# Minibinder swaps against a Micrococcales acetyltransferase

The target is an acetyltransferase of the isoleucine patch superfamily, from Micrococcales.

Target sequence: MELDDLLAALNAGETIPAGSSLHKAMHNASQAALRITGDLNSGYHDPAQVRELLSRLIGKPVDETVALFPPFSADFGRNITLEKRVFINSGCRFQDQGGISIGDGCLIGHNAVLATLNHDLAPGRS

Starting binder: QFFNYDDYYTQYKLYIEFDPKRKALIVVIQDPSGKLYEVLVKDGKVIKGSDEAREVYEKVMKN

Predicted starting complex, target first:
Amino acid sequence: MELDDLLAALNAGETIPAGSSLHKAMHNASQAALRITGDLNSGYHDPAQVRELLSRLIGKPVDETVALFPPFSADFGRNITLEKRVFINSGCRFQDQGGISIGDGCLIGHNAVLATLNHDLAPGRS
Amino acid sequence: QFFNYDDYYTQYKLYIEFDPKRKALIVVIQDPSGKLYEVLVKDGKVIKGSDEAREVYEKVMKN
Repeated sequence: MELDDLLAALNAGETIPAGSSLHKAMHNASQAALRITGDLNSGYHDPAQVRELLSRLIGKPVDETVALFPPFSADFGRNITLEKRVFINSGCRFQDQGGISIGDGCLIGHNAVLATLNHDLAPGRS
Repeated sequence: QFFNYDDYYTQYKLYIEFDPKRKALIVVIQDPSGKLYEVLVKDGKVIKGSDEAREVYEKVMKN
């Protein structure tokens, strides 16, 4: 039921069955992400405050060179990795269940939607 | 009572790096089988990549 077990399952590409403890953990993680992004997206936060909220969202340190302009949403949050000198412009939405890693010096423009968990009616189609 | 998933989800891993020589993003997407798809993106547009890689990119990067 722990987040670590969920991350291992997601990163291994395993199915998360309905009614399972992993599905419950995923729901709980999504709800936690909503609380954090709700705070991030309300009122004004200075750059250091934005990085603190982002660090809570992704569950790991955020380098002091990282910047993000709210609003921002993440469906899960805990499978996002940000390196140094990353900038995420306003309006971005990350569906990060499958994993999102953003390397040094990347600038992510306005309104980018990164969807690592995609609905596919016919698995294996490309 | 349990409910079944009626939908299928494909889980991708997404790696984004900056290429300073081209001033562009290298976007690498890995599917569940481990296959890698690579595109080069500049100003929000794919400027290099196979047709297959572009298709996967459009599923993942809905911008």

All structures and binding changes here are a model's predictions, not measurements.

## Trial 1: Y9V, E17L, K59R

Flag on binder swaps Y9V, E17L and K59R: a large predicted affinity loss. In the template (the best design so far, here the starting one), Y9 sits in the first strand against target L117 and H119. Nearby in sequence, E17 only grazes the target, as does K59 in the helix. Losing the aromatic ring may be the cost, but the variant cannot be placed reliably and no swap is isolated. The template stays.

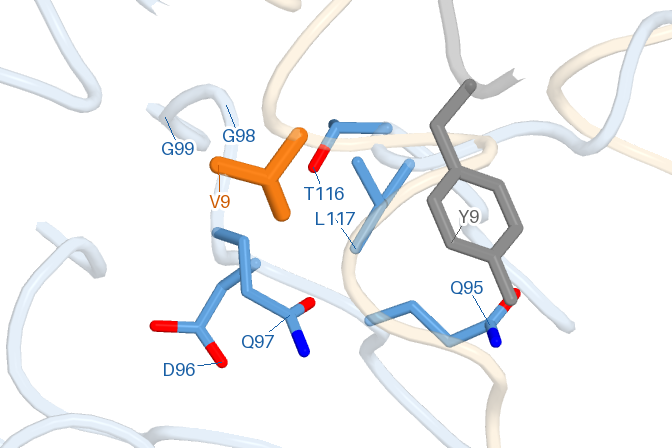
Y9V near target T116 and L117, laid onto the template's pose, with the old side chain gray, the new one orange and target residues blue. These views use one predicted model apiece and draw its polar contacts as dashes; some don't hold up in repeat predictions, and the text doesn't count them.

## Trial 2: Y5L, E17M, V60L

The Y5L, E17M, V60L variant is predicted to lose much of its affinity. Binder Y5, in the opening loop, rests on target I16 and H23, and V60, in the helix, forms a backbone hydrogen bond with target A115. Leucine could in principle keep that bond, and E17 has little contact to lose. With no dependable pose, the cause is unclear. The template is unchanged.

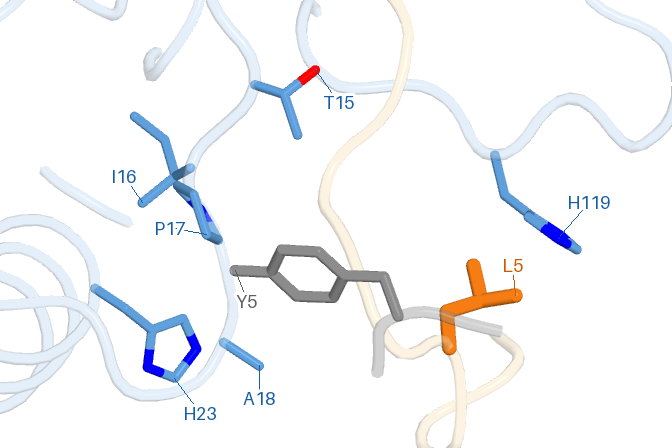
Y5L near target I16 and H23, laid onto the template's pose.

## Trial 3: Y12M, L14F

For predicted binding, Y12M with L14F is strongly detrimental. Both binder positions pair backbone to backbone with the target, Y12 with T116 and L14 with G99 and S101. The L14 side chain also nestles against target I100 and L114, where a rigid phenyl ring may not fit. The model finds no convincing pose to check this against, and both swaps are dropped.

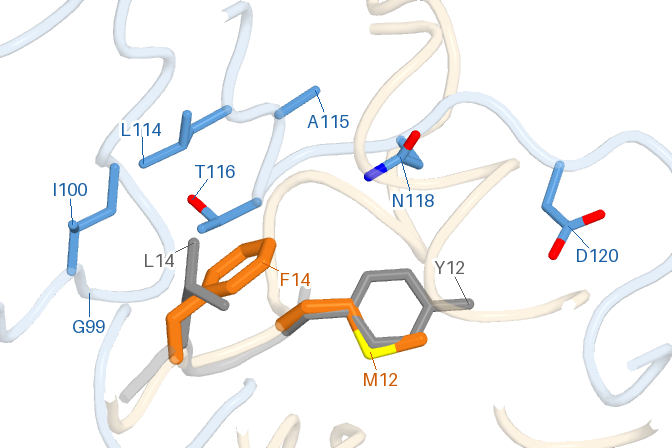
L14F and Y12M near target I100, L114 and T116, laid onto the template's pose.

## Trial 4: F3L, K13E

F3L with K13E sharply impairs predicted binding. Binder F3 leans on target A18 from the opening loop, and K13, in the first strand, hydrogen-bonds to the backbone of target N11. Glutamate reverses the charge and cannot donate to a backbone carbonyl, while leucine offers less surface than phenylalanine. Either could matter, and the variant's placement is uncertain. Neither is kept.

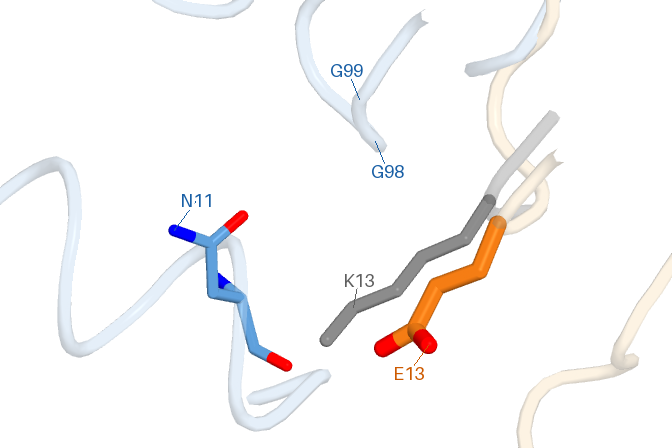
K13E near target N11, G98 and G99, laid onto the template's pose.

## Trial 5: Q11R, L25Q

Flag on Q11R and L25Q: a predicted affinity gain. Binder Q11 touches target L10, G13 and L117 and hydrogen-bonds to the backbone of target E14. R11 keeps all this, reaches target G98 and adds a bond to the target's G13 backbone. Arginine's length and hydrogen-bond donors seem to suit this loop.

In the binder's second strand, Q25 stays against target C106 and bonds to the backbone of target L107, which leucine's side chain cannot do. Elsewhere, binder D6 gains a bond to the target's I16 backbone, and binder I16 leaves target I108. Either swap may contribute, and both enter the template.

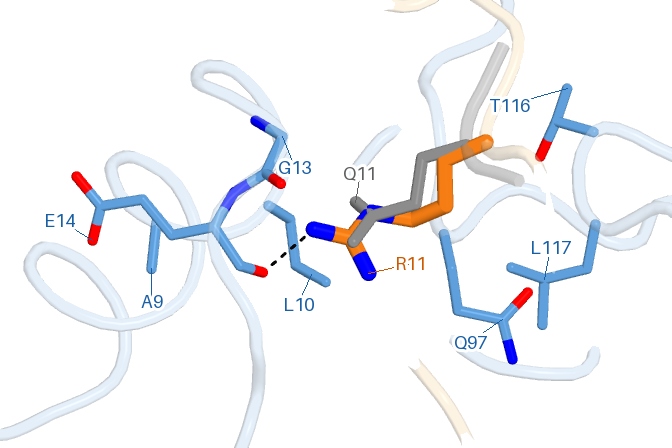
Q11R among target L10, G13, E14 and L117.

## Trial 6: Y12F, L14Q

The Y12F, L14Q variant suffers a large drop in predicted affinity and has no trustworthy pose. Binder Y12, which lies against target N118, loses only a hydroxyl. L14Q puts a polar amide against the nonpolar target residues I100 and L114, so it is the likelier culprit, though it is not tested alone. The template stays.

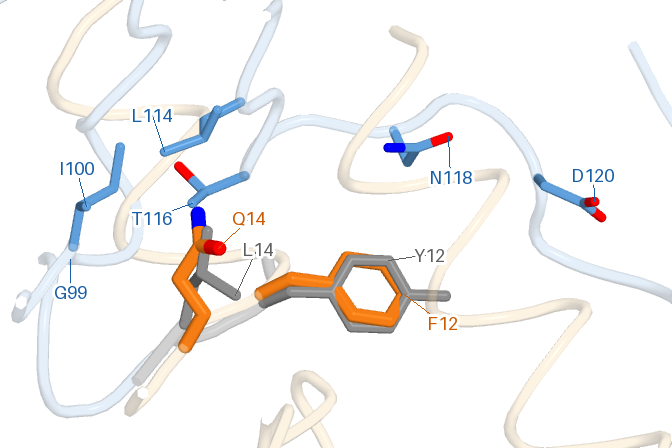
L14Q and Y12F near target I100, L114 and N118, laid onto the template's pose.

## Trial 7: Y5D, T10V, Y15T

For predicted binding, Y5D, T10V and Y15T together are beneficial. Binder Y5 has no lasting contact in this template, whereas D5 meets target A18. V10 keeps the backbone bond that T10 makes with target N118. T15 only brushes target S101, where Y15 rested, and binder D6 loses its bond to target I16.

These contacts do not readily explain the gain, although valine and threonine are both beta-branched and suit a strand. All three swaps carry forward.

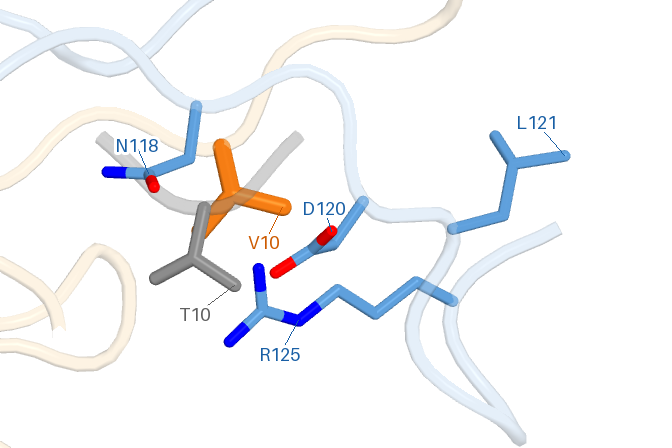
T10V beside target N118 and D120.

## Trial 8: N4V, M61V

N4V with M61V improves predicted binding. Binder position 4 stays marginal, near target H23. In the binder's closing loop, V61 touches target L114 just as M61 does. Elsewhere, binder Y8 regains its starting backbone bond with target D120, and V10 settles against D120 too. Binder K62 stops resting on target V113 and A115. The gain may reflect better seating of the first strand, and both swaps join the template.

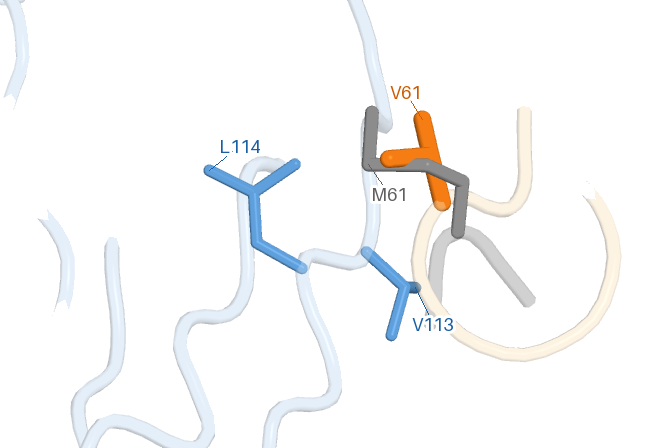
M61V beside target V113 and L114.

## Trial 9: D6Y, F18R

Flag on D6Y and F18R: a predicted affinity loss. Binder D6 has no stable contact, while Y6 reaches target H23, H119, D120 and L121. At the far end of the first strand, R18 keeps F18's contact with target G105 but loses C106.

The binder shifts. Its D5 gains a salt bridge with target R125, but its Y8 and V10 lose their backbone bonds to target D120 and N118, and its Y9 leaves target L117. The new loop contacts apparently do not repay the lost strand pairing. The template stands.

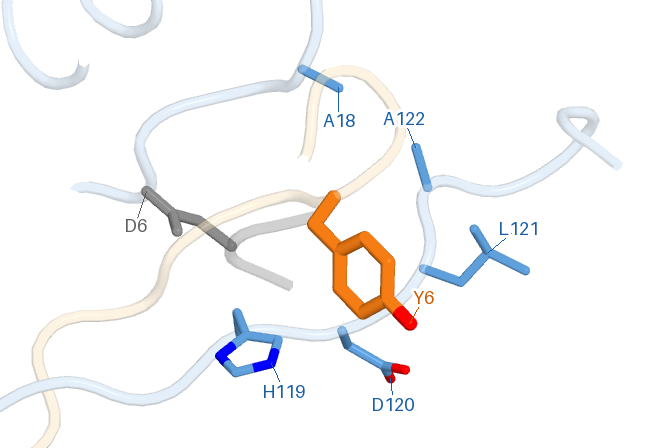
D6Y near target H119, D120 and L121, with the old binder laid onto the new pose.

## Trial 10: V10T, E17R

The V10T, E17R variant keeps about the same predicted affinity. Binder T10 holds the backbone bond with target N118 and trades valine's nonpolar contact with target D120 for a hydrogen bond. R17, like E17, only skims target C106. Position 10 appears to accept either of these similarly shaped residues. The template keeps V10 and E17.

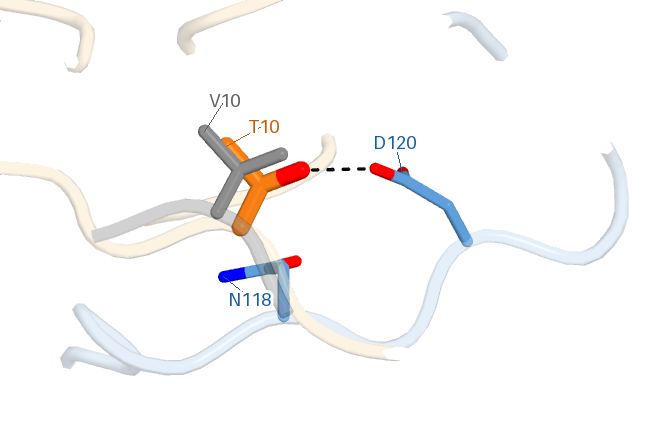
V10T beside target N118 and D120.

## Trial 11: V10A, K13H

For predicted binding, V10A with K13H is detrimental. Binder A10 retains the backbone bond with target N118 but no longer reaches target D120. H13 lies against target G99, which K13 now only grazes. Alanine's short reach and weaker strand preference could explain the loss, but histidine may share the blame. Both are dropped.

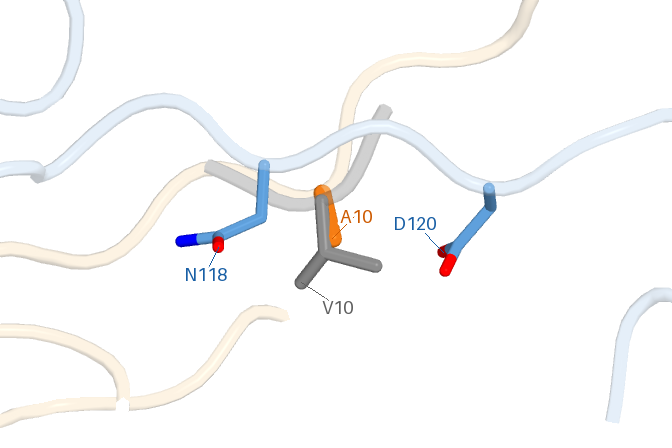
V10A beside target N118 and D120.

## Trial 12: Y12T, E17R

Y12T with E17R hardly moves predicted binding. Binder T12 keeps the backbone bond with target T116 but gives up the ring's contact with target N118, and R17 remains peripheral. Binder Y8 and V10 let go of target D120, while V10 and V56 reach target L121 and K59 bonds to the D120 backbone.

The ring at position 12 looks dispensable, which points further toward the L14 swaps in trials 3 and 6. The template is unchanged.

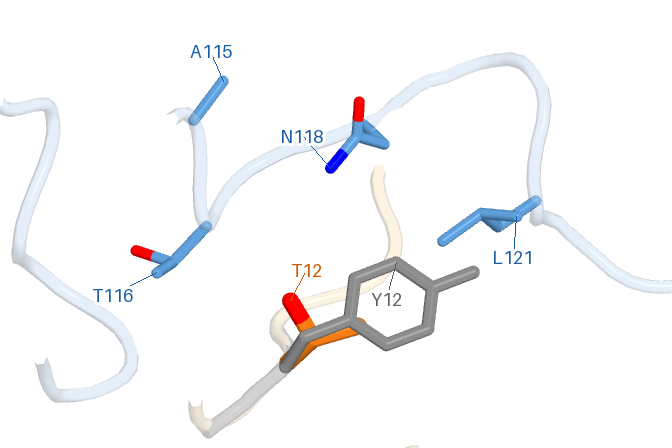
Y12T near target T116 and N118.

## Trial 13: K13R, V60P

Flag on K13R and V60P: a large predicted affinity loss. Binder R13 touches more than K13, with hydrogen bonds to target N11 and the target's G98 backbone. P60, however, loses V60's backbone bond with target A115. Proline has no amide hydrogen and disrupts helices, making it the stronger suspect.

The binder also moves. Its opening loop gains contacts with target I16 and H23, but its Y8, Y9 and V10 lose their hold on target D120, L117 and N118. The template stays.

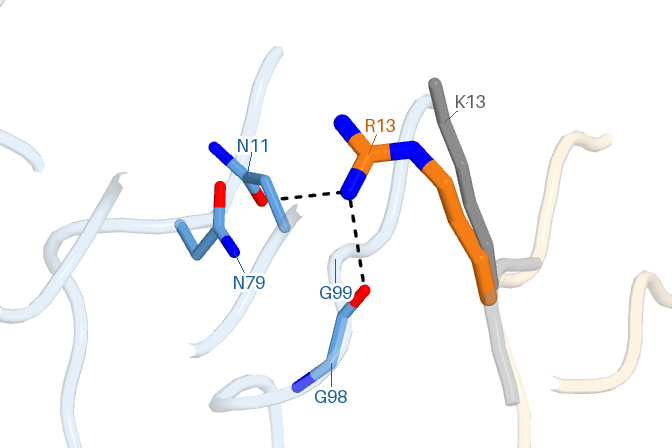
K13R near target N11, G98 and G99.

## Trial 14: F18Q, Q25F

The F18Q, Q25F variant loses predicted affinity. Binder F18 covers target G105 and C106, which Q18 scarcely reaches. F25 still touches target C106 but cannot make glutamine's bond to the target's L107 backbone. Binder I16 also trades target C106 for I102. This patch seems to prefer the ring at 18 and the amide at 25, though their effects are not separated. Neither swap is kept.

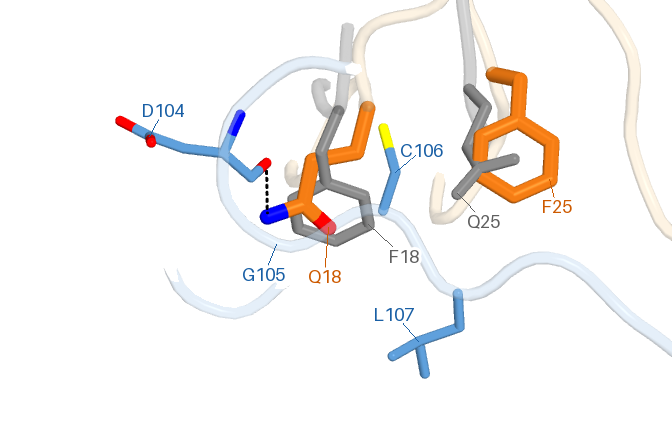
F18Q and Q25F around target G105, C106 and L107.

## Trial 15: V4N, T15K

For predicted binding, V4N with T15K is neutral. Binder N4 loses valine's faint touch on target H23, and K15, like T15, only brushes target S101. Restoring N4 at no evident cost hints that M61V matters more in trial 8, though T15K clouds the comparison. The template stands.

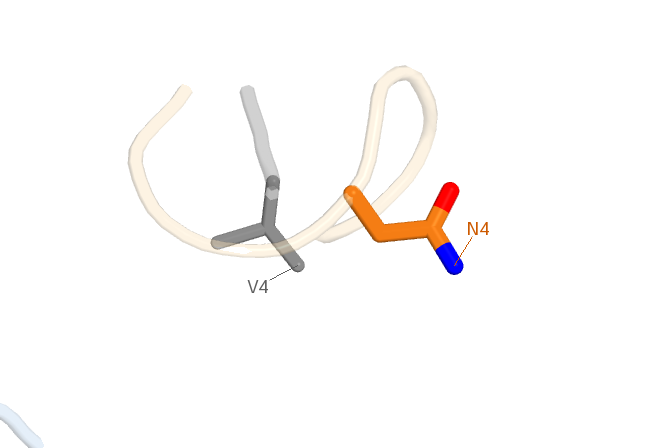
V4N, with no target residue close enough to be drawn.

## Trial 16: R11Q, I16E

R11Q with I16E severely impairs predicted binding, leaving no reliable pose. Binder R11 bonds to the backbones of target L10 and E14 and lies along target G13, Q97, G98 and L117. Binder I16 pairs with the backbones of target S101 and G103 and touches target C106.

The starting design is placed with Q11, so I16E is the more suspicious swap: it brings a charge to a nonpolar contact within the paired strand. Both are dropped.

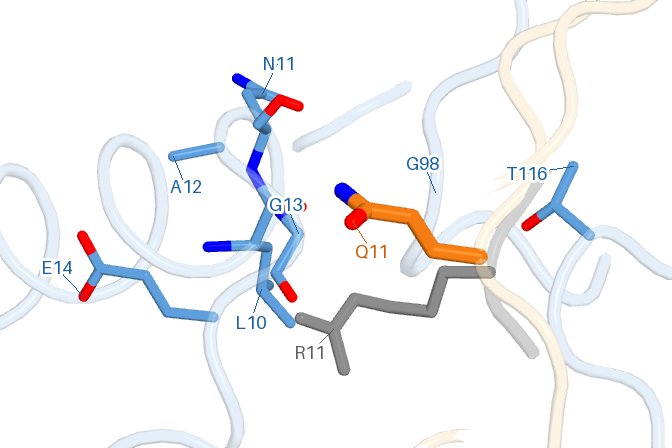
R11Q near target L10, G13 and E14, laid onto the template's pose.

## Trial 17: R11N, K62D

Flag on R11N and K62D: a predicted affinity loss. Binder N11 gives up arginine's contacts around target L10 and E14, instead pairing with the target's T116 backbone and touching target N118. Binder D62 keeps the backbone bond with target V113.

The binder slides, again breaking the contacts of its Y8, Y9 and V10 with target D120, L117 and N118. A long side chain at 11 may help hold the strand in register. The template stays.

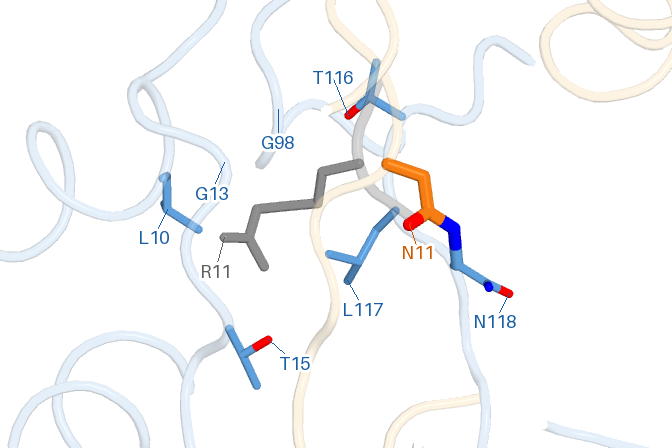
R11N near target L10, T116 and N118.

## Trial 18: T15K, E17R

The T15K, E17R variant holds its predicted affinity. Binder K15 only grazes target S101, and R17 only grazes target C106. Both alternate with the engaged side chains at 14, 16 and 18, so they probably face away from the interface, where extra positive charge matters little. The template is unchanged.

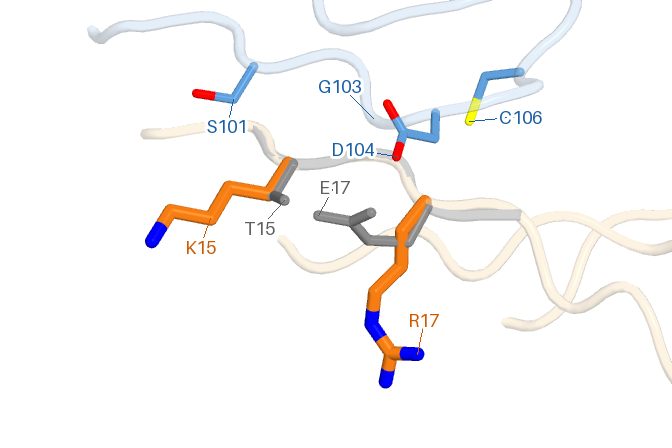
E17R and T15K near target S101, G103, D104 and C106.

## The resulting design

The best design is the template from trial 8, carrying N4V, Y5D, T10V, Q11R, Y15T, L25Q and M61V. It is predicted to bind far better than the start, and its interface is modelled with confidence.

Final binder: QFFVDDDYYVRYKLTIEFDPKRKAQIVVIQDPSGKLYEVLVKDGKVIKGSDEAREVYEKVVKN

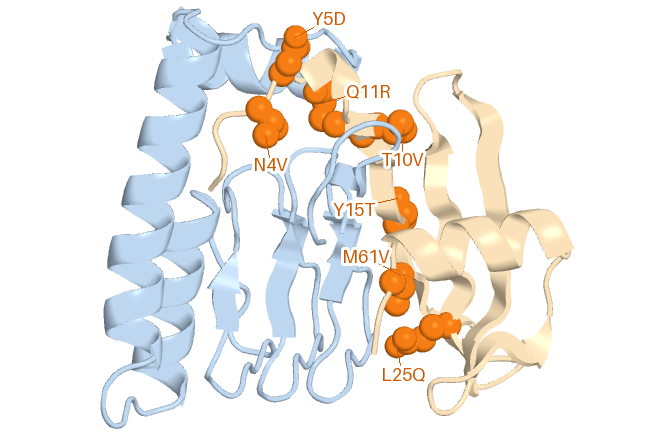
The whole final complex, with the target pale blue, the binder pale orange and side chains that differ from the start as orange spheres.

## What this target wants from a binder

The predictions favor an interface built on backbone pairing. Binder positions 8, 10 and 12 pair with target D120, N118 and T116, positions 14 and 16 with target G99, S101 and G103, and positions 60 and 62 with target A115 and V113.

Side-chain preferences are inferred, since every trial combines swaps. The favored binder has tyrosine at 9 against target L117 and H119, valine or threonine at 10, and arginine at 11 reaching the backbone around target L10 and E14. It presents leucine at 14 and valine at 61 to target L114. Around target C106 it has isoleucine at 16, phenylalanine at 18 and glutamine at 25, the last bonding to target L107. Binder positions 4 and 15 look tolerant, 12 accepts threonine, and 17 accepts arginine.

The predictions argue against bulkier or polar residues at 14, a charge at 16, short side chains at 10 or 11, polar replacements at 18, and proline at 60. Variants that replace K13, or put leucine or methionine at 17, also fare poorly, with the cause unresolved. New loop contacts are not favored when they cost the first strand its pairing with target N118 and D120.